Designing a minibinder for a DUF4402 domain-containing protein

The target is a DUF4402 domain-containing protein from unclassified Gemmatimonadota.

Target sequence: MATVGRKISGGSTSAALLLAMALFTHPLSAQKSSLAVTGGTITFPAPTAADYIAGFVNSTTGVTFTIDAQTGSSRTTTVSIRSTSASLGGTKVIGDLQWRRSDLATWNSITLTDAQIEQRIVVRNASNDPWSNTIFFRMILNWTTDAPGTYSASYQITLAQTVP

Starting binder: LLSSSVSVSATRKDGSPISAKFTKDGDNYKIEILDVDDGADVILAIKLDSITLTLGDEDEEEQ

In silico complex, binder last:
């Protein structure tokens, strides 16, 4: 690195400092982008009578995603969720699986199309990069139609990173 | 890519593929693009085969 000069050279022009600051502060043309997921295996506990009275059973754990978009310019980062299974099996429709952001109260039925979880605009080295959130799940219960058995689904977390 | 319960993909917005690195560290799964030209629009995805609910007599109804 050819820096320096915090005005150390006083009488000299700042040309070398400006070049060193440009080299130091400007990103390279290459950029990084990553999506990480932790805790994505969700096994619901066996529902209790209280769960059937409430109409749902909660997962005991959530899935956490982390976005790292180390780019040279501002990027829009959009995280989405969808089911990759058309149903849960048996009589349970895929929409009986619901998800919620850990920081919001609203539950959403999962669908086969991407639904936005969260969107943030990120800039390299800003406090909003990397960023993360957690998704909790619940399963709607219907004690009149839910047969014994195992119900399952696959799901997908997607990061779309775009230029604003 | 490597885990039986996880698959990953990385593409440009136009659908063309991009080379990506997949890593697993415990229950953390990461897909990463290391050398993308600035300004590229990208889509990264992690698919998880891992949501399960079991109902019925396996747990006895004594709970």
């Amino acid at each position: 690195m050819a820096t320096v000069g915090r005005k150390i050279s006083g009488g000299s022009t700042s040309a070398a400092l400006l070049l060193a600051m440009a080299l130091f502060t400007h990103p390279l043309s290459a950029q990084k982008s990553s999506l990480a997921v932790t805790g994505g295996t969700i096994t619901f506990p066996a529902p209790t009578a209280a769960d059937y009275i409430a109409g749902f059973v909660n997962s005991t754990t959530g899935v956490t995603f982390t976005i790292d978009a180390q780019t040279g310019s501002s990027r829009t980062t959009t995280v989405s969720i969808r089911s990759t299974s058309a149903s849960l099996g048996g009589t349970k429709v895929i929409g009986d699986l619901q998800w919620r952001r850990s920081d919001l109260a609203t539950w959403n039925s999962i669908t086969l199309t991407d639904a936005q979880i969260e969107q943030r605009i990120v800039v390299r080295n800003a406090s909003n990069d990397p960023w993360s959130n957690t998704i909790f799940f619940r399963m709607i219960l219907n004690w009149t139609t839910d047969a014994p058995g195992t119900y399952s689904a696959s799901y997908q977390i997607t990061l779309a990173q775009t230029v604003p | 890519l490597l885990s039986s319960s996880v698959s990953v993909s990385a593409t440009r917005k136009d659908g063309s593929p991009i080379s990506a690195k997949f890593t697993k560290d415990g229950d953390n799964y990461k897909i990463e693009i290391l050398d993308v030209d600035d300004g590229a629009d990208v889509i990264l995805a992690i698919k998880l085969d891992s949501i399960t609910l079991t109902l019925g007599d396996e747990d006895e109804e004594e709970q």

All structures and effects described here are computed predictions, not measurements.

1. The first round mutates two positions in the binder's fourth strand, I43L and I46V. I43 grazes target T158 and L159, while I46 rests against target L35, A36 and V37. Is predicted binding better, worse or equivalent? Worse, so the starting binder remains the working design. L43 settles against target T158 and A160, but V46 no longer reaches A36. The shorter valine may underfill its space, though either mutation could be responsible.

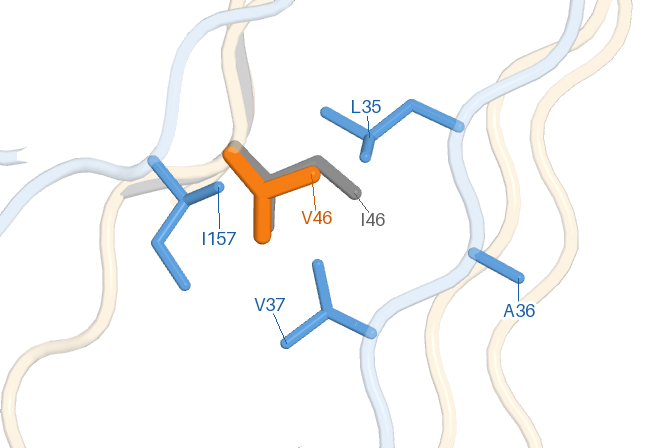
I46V beside target L35, A36, V37 and I157, with the old side chain gray, the new one orange and target residues blue. These views use one predicted model apiece and draw its polar contacts as dashes; a bond that most other predictions lack is treated as absent in the text.

2. Next come I31L and L55I. Binder I31, in the third strand, pairs its backbone with target L35; L55, at the end of the fourth, touches target P47, D146 and Y151. Does this variant improve predicted binding? No, it is neither better nor worse, and is set aside. L31 keeps the backbone pairing, and I55 trades target P47 for P148. Leucine and isoleucine match in size and greasiness, which probably makes the swaps easy.

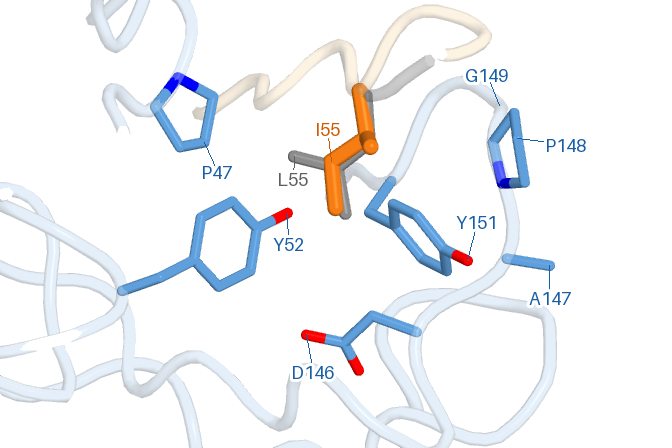
L55I near target P47, D146, P148 and Y151.

3. This round combines L34F and L44D. Binder L34, in a loop, brushes target Q31 and K32; L44, in the fourth strand, lies against target S33, S34, L35 and L159. Can the pair be regarded as beneficial? No, it is predicted to be detrimental, and is dropped. F34 gains contact with target K32, but D44 retains only L159. A charge beside the target's leucines is a plausible cost, since aspartate is hard to strip of water.

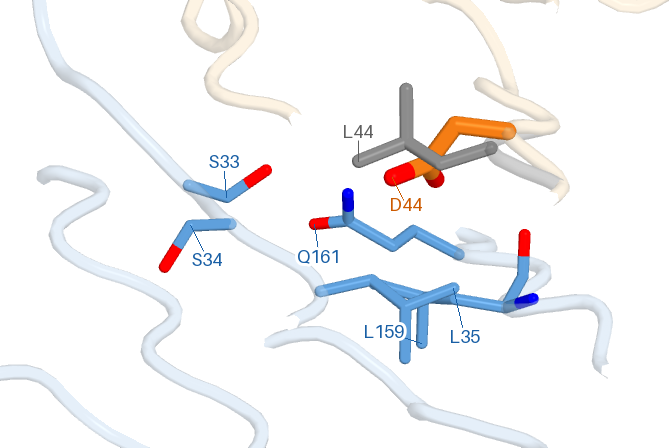
L44D among target S33, S34, L35 and L159.

4. Consider I43E and K47R. Binder I43 hardly meets the target, and K47, on the same strand, touches target T84. Would you agree that this variant should bind better? The prediction disagrees: it is about equal, and the working design stands. R47 hydrogen-bonds to target T84 and S154, while E43 touches T158 but approaches the like-charged D114. Gain and repulsion may cancel, or both may matter little.

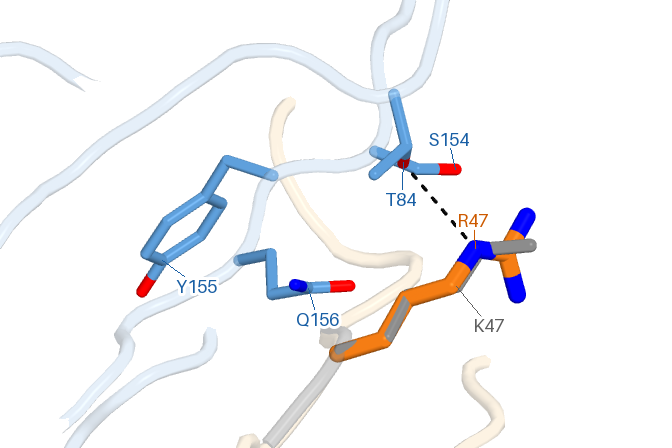
K47R beside target T84, S154 and Q156.

5. Now take Y29V and L44H. Binder Y29, in the third strand, pairs its backbone with target V37, and L44 lies between target L35 and L159. What is the predicted binding outcome? A reduction, so neither is kept. V29 preserves the pairing, and H44 keeps leucine's contacts while adding a hydrogen bond to target S33. These contacts do not explain the decline.

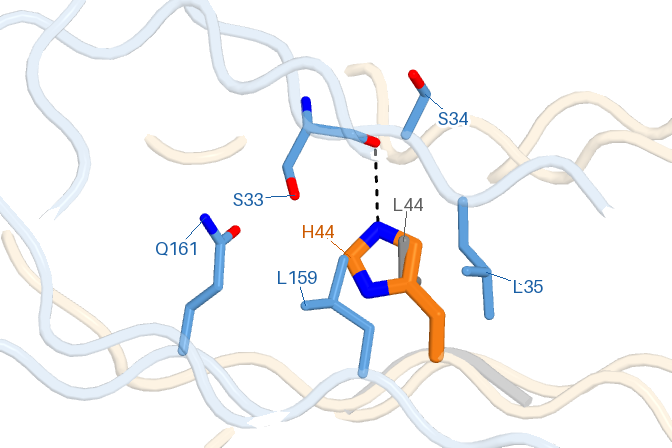
L44H among target S33, S34, L35 and L159.

6. The next mutations are G39D and L44Q. Binder G39 sits in a loop at the fringe of target Q31, R75 and V163, and L44 still lies against target L35 and L159. Is the target expected to be held more firmly? No, just as firmly, and the working design is unchanged. D39 stays peripheral. Q44 gives up leucine's packing but hydrogen-bonds to the side chain and backbone of target S33, which may compensate.

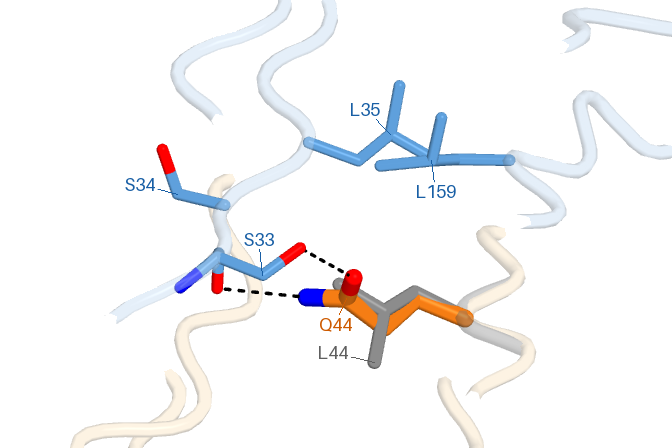
L44Q beside target S33, S34, L35 and L159.

7. This round pairs A40L with L55V. Binder A40, in a loop, skims target Q31, R75 and Q161; L55 touches target P47, D146 and Y151. Is the modelled binder better, worse or equivalent? Worse, and it is discarded. L40 makes a backbone hydrogen bond to target R75, while V55 keeps Y151 but loses P47 and D146. Valine may be too short here, although the loop mutation could also contribute.

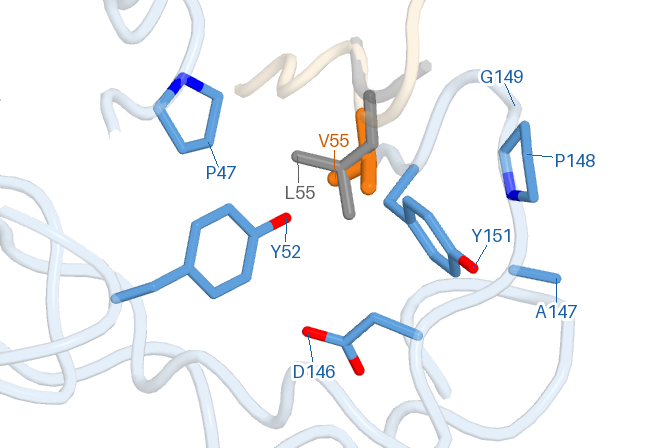
L55V near target P47, D146, G149 and Y151.

8. I31L returns, now with L48I. Binder I31 pairs with the backbone of target L35, and L48, in the fourth strand, touches target G40 and Y155. Does this represent a predicted improvement? No, binding is neither better nor worse, so nothing is adopted. Both backbone pairings survive, and I48 also reaches target V37. These positions seem to accept either isomer.

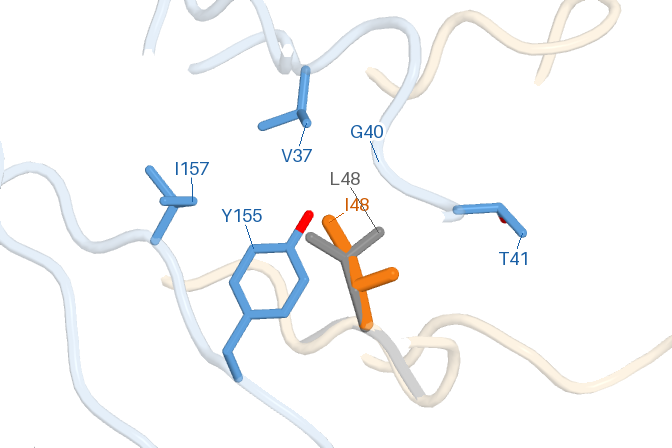
L48I beside target V37, G40 and Y155.

9. Next are V42F and L53F, both in the binder's fourth strand. V42 touches target Q161, and L53 sits against target F44, P47 and M139. Are these mutations beneficial? Yes, predicted binding improves, and both enter the working design. F42 adds contact with target S33. F53 keeps leucine's partners and extends to target K92, L141 and Y151. Its ring probably fills this largely hydrophobic pocket more completely, though the round cannot divide the credit.

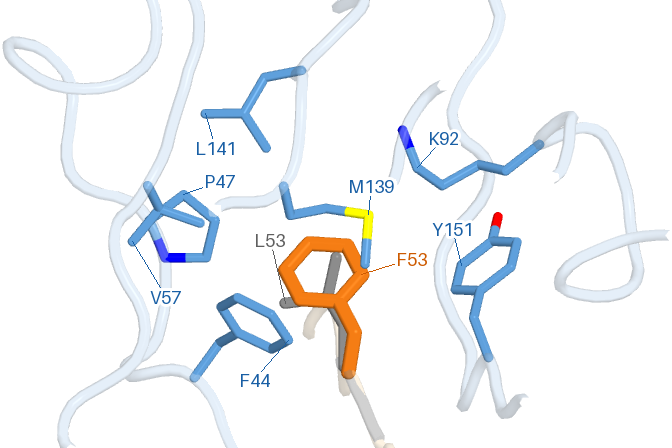
L53F among target F44, P47, K92, M139, L141 and Y151.

10. Now come L44Q and F53L. Binder L44 touches target S34, L35 and L159, and F53 occupies the pocket around target F44, M139 and L141. Would you agree that this variant should beat the working design? The prediction disagrees: it binds worse, and both mutations are dropped. Q44 again hydrogen-bonds to target S33, while L53 loses K92, L141 and Y151. Since L44Q was tolerated in round 6, removing the ring is the likelier cause.

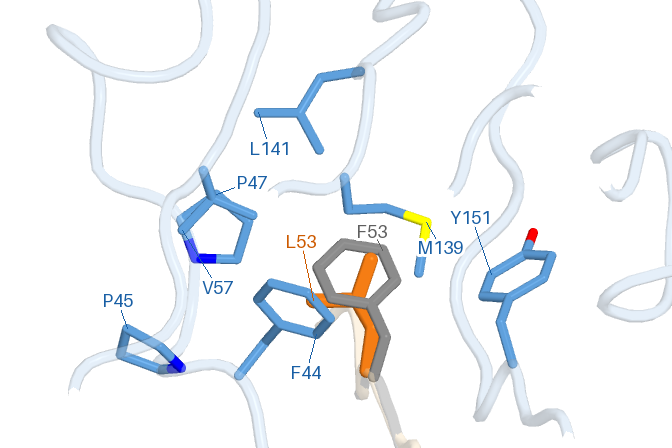
F53L among target F44, P47, M139, L141 and Y151.

11. This round tries D37P and D41E, in the loop before the binder's fourth strand. D37 grazes target S29 and Q31; D41 touches target T162 and hydrogen-bonds to the backbone of V163. What happens to predicted binding? It improves, and both mutations are carried forward. The longer E41 keeps those contacts and also rests against V163, while P37 makes no lasting target contact. Proline may stiffen the loop and glutamate may reach farther, but their effects are not separated.

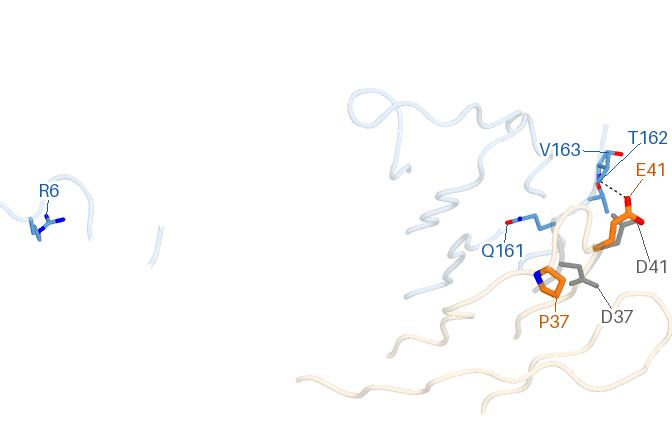
D41E and D37P, shown with target Q161, T162 and V163.

12. Consider T52R with L55I. Binder T52, in the fourth strand, pairs its backbone with target I42, and L55 touches target P47 and D146. Is the target expected to be bound more firmly? No, just as firmly, so the working design stays. R52 lies across target T41 and S152, and I55 exchanges P47 for P148 and Y151. The backbone bonds persist and may matter more than these side-chain adjustments.

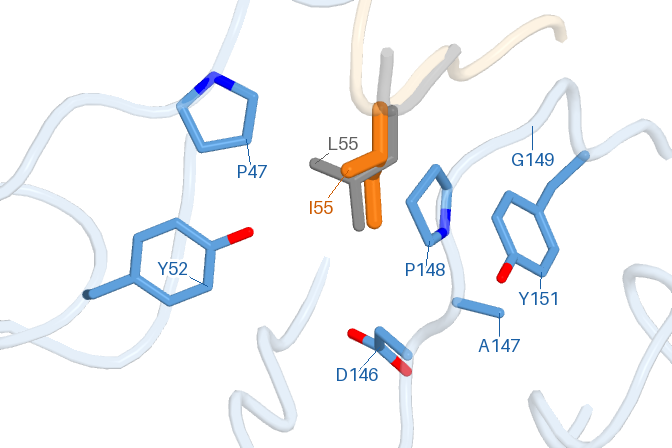
L55I near target P47, D146, P148 and Y151.

13. T52R is tried again, with K47T. Binder T52 binds through its backbone to target I42, while K47 touches target T84 and Q156. Is predicted binding better, worse or equivalent? Equivalent, and neither is retained. T47 still touches T84 and hydrogen-bonds to Q156, and R52 meets target S152. Both positions face polar surface, which likely accommodates varied hydrophilic side chains.

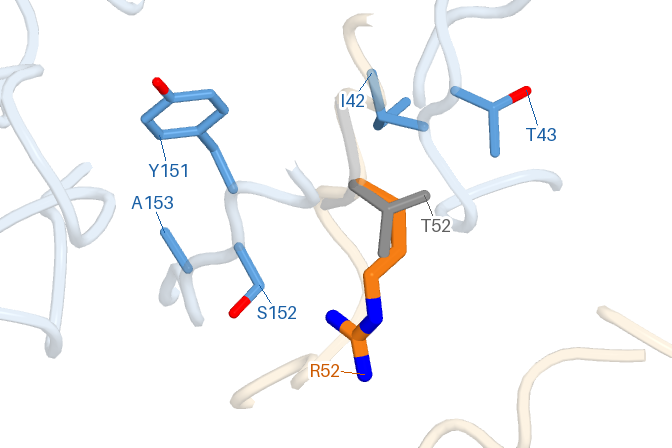
T52R beside target I42, T43 and S152.

14. Next come L48I and S50G. Binder L48 touches target V37 and Y155; S50, in the same strand, touches target T41 and hydrogen-bonds to the backbone of G40. Does the variant improve predicted binding? No, it is neither better nor worse, and is left behind. I48 adds contact with target G40. G50 loses serine's side-chain contacts but makes backbone bonds to target I42 and A153, suggesting that the hydroxyl is dispensable.

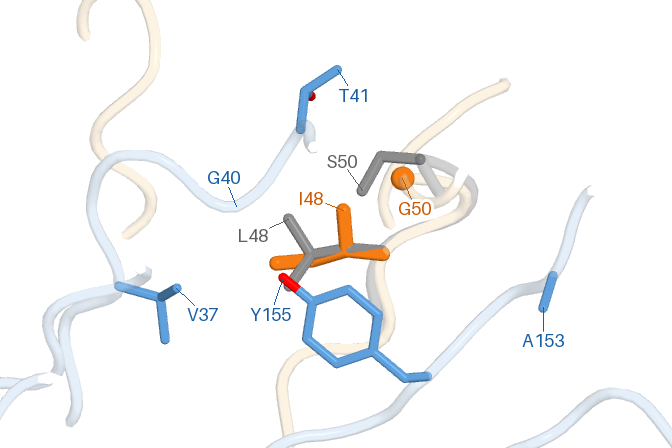
L48I and S50G beside target V37, G40, T41, A153 and Y155.

15. This round combines L34Q and F42L. Binder L34 only brushes target Q31 and K32, and F42 rests on target S33 and Q161. Can the pair be called beneficial? No, it is predicted to be inconsequential, and is not kept. Q34 remains peripheral, and L42 keeps Q161 but loses S33. The ring at binder position 42 appears to contribute little.

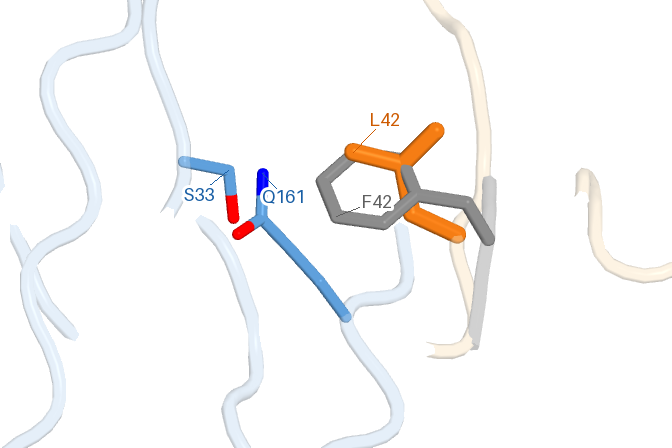
F42L beside target S33 and Q161.

16. Now take F42V and T52K. Binder F42 touches target S33 and Q161, and T52 pairs with the backbone of target I42. Would you agree that this should bind better? The prediction disagrees: it is about equal, leaving the working design intact. V42 keeps only its backbone bond to target Q161, and K52 adds contact with T150. Restoring valine at no apparent cost points to F53 as the likely source of round 9's gain.

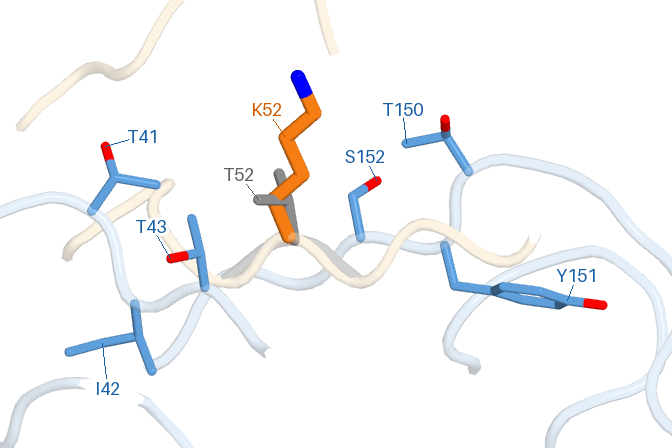
T52K near target I42, T150 and S152.

17. The mutations here are F42K and I51M. Binder F42 rests on target S33 and Q161; I51, in the fourth strand, nestles among target I42, L97, F137, A153 and Y155. What is the predicted outcome? A large reduction, so both are rejected. K42 keeps only its backbone bond, and M51 trades packing on target A153 for F44. Flexible methionine may suit this pocket less than branched isoleucine, or lysine's charge may be unwelcome. The contacts alone do not explain so large a drop.

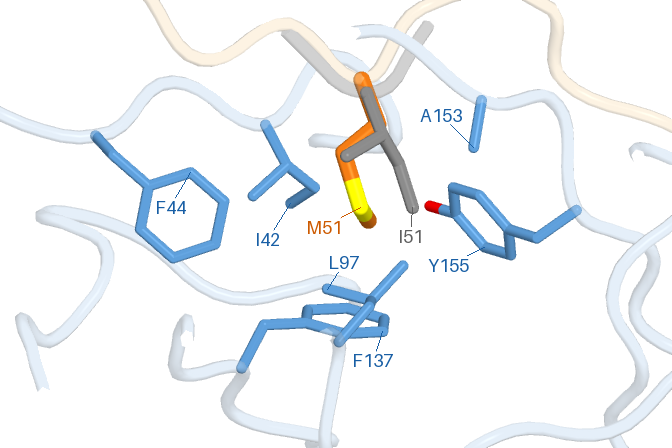
I51M among target I42, F44, L97, F137, A153 and Y155.

The best design overall comes from round 11. It carries D37P, D41E, V42F and L53F, and is predicted to bind better than the start, with a confidently modelled interface.

Final sequence: LLSSSVSVSATRKDGSPISAKFTKDGDNYKIEILDVPDGAEFILAIKLDSITFTLGDEDEEEQ

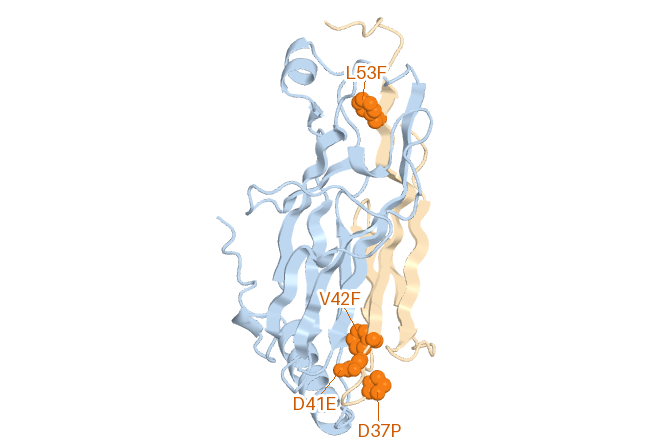
The final complex, with the target pale blue, the binder pale orange and side chains that differ from the start as orange spheres.

The predictions favor a binder that pairs its strands with the target's backbone. Binder positions 27 to 36 run along target G39 to Q31, and positions 42 to 55 along target Q161 to G149, with hydrophobic side chains pointing into the target.

The best-supported preference is phenylalanine at binder position 53, in the pocket of target F44, P47, M139, L141 and Y151. The predictions also favor keeping isoleucine at binder positions 46 and 51, leucine or isoleucine at 48 and 55, and leucine at 44, where glutamine can be tolerated. P37 and E41 are favored as a pair in the binder's loop. Binder positions 47 and 52 accept several polar side chains, and 42 accepts valine, leucine or phenylalanine.

The changes to avoid are shrinking binder positions 46, 53 or 55, placing aspartate or histidine at 44, and above all combining F42K with I51M. Each was tested alongside another mutation, so these cautions are inferences from predicted binding.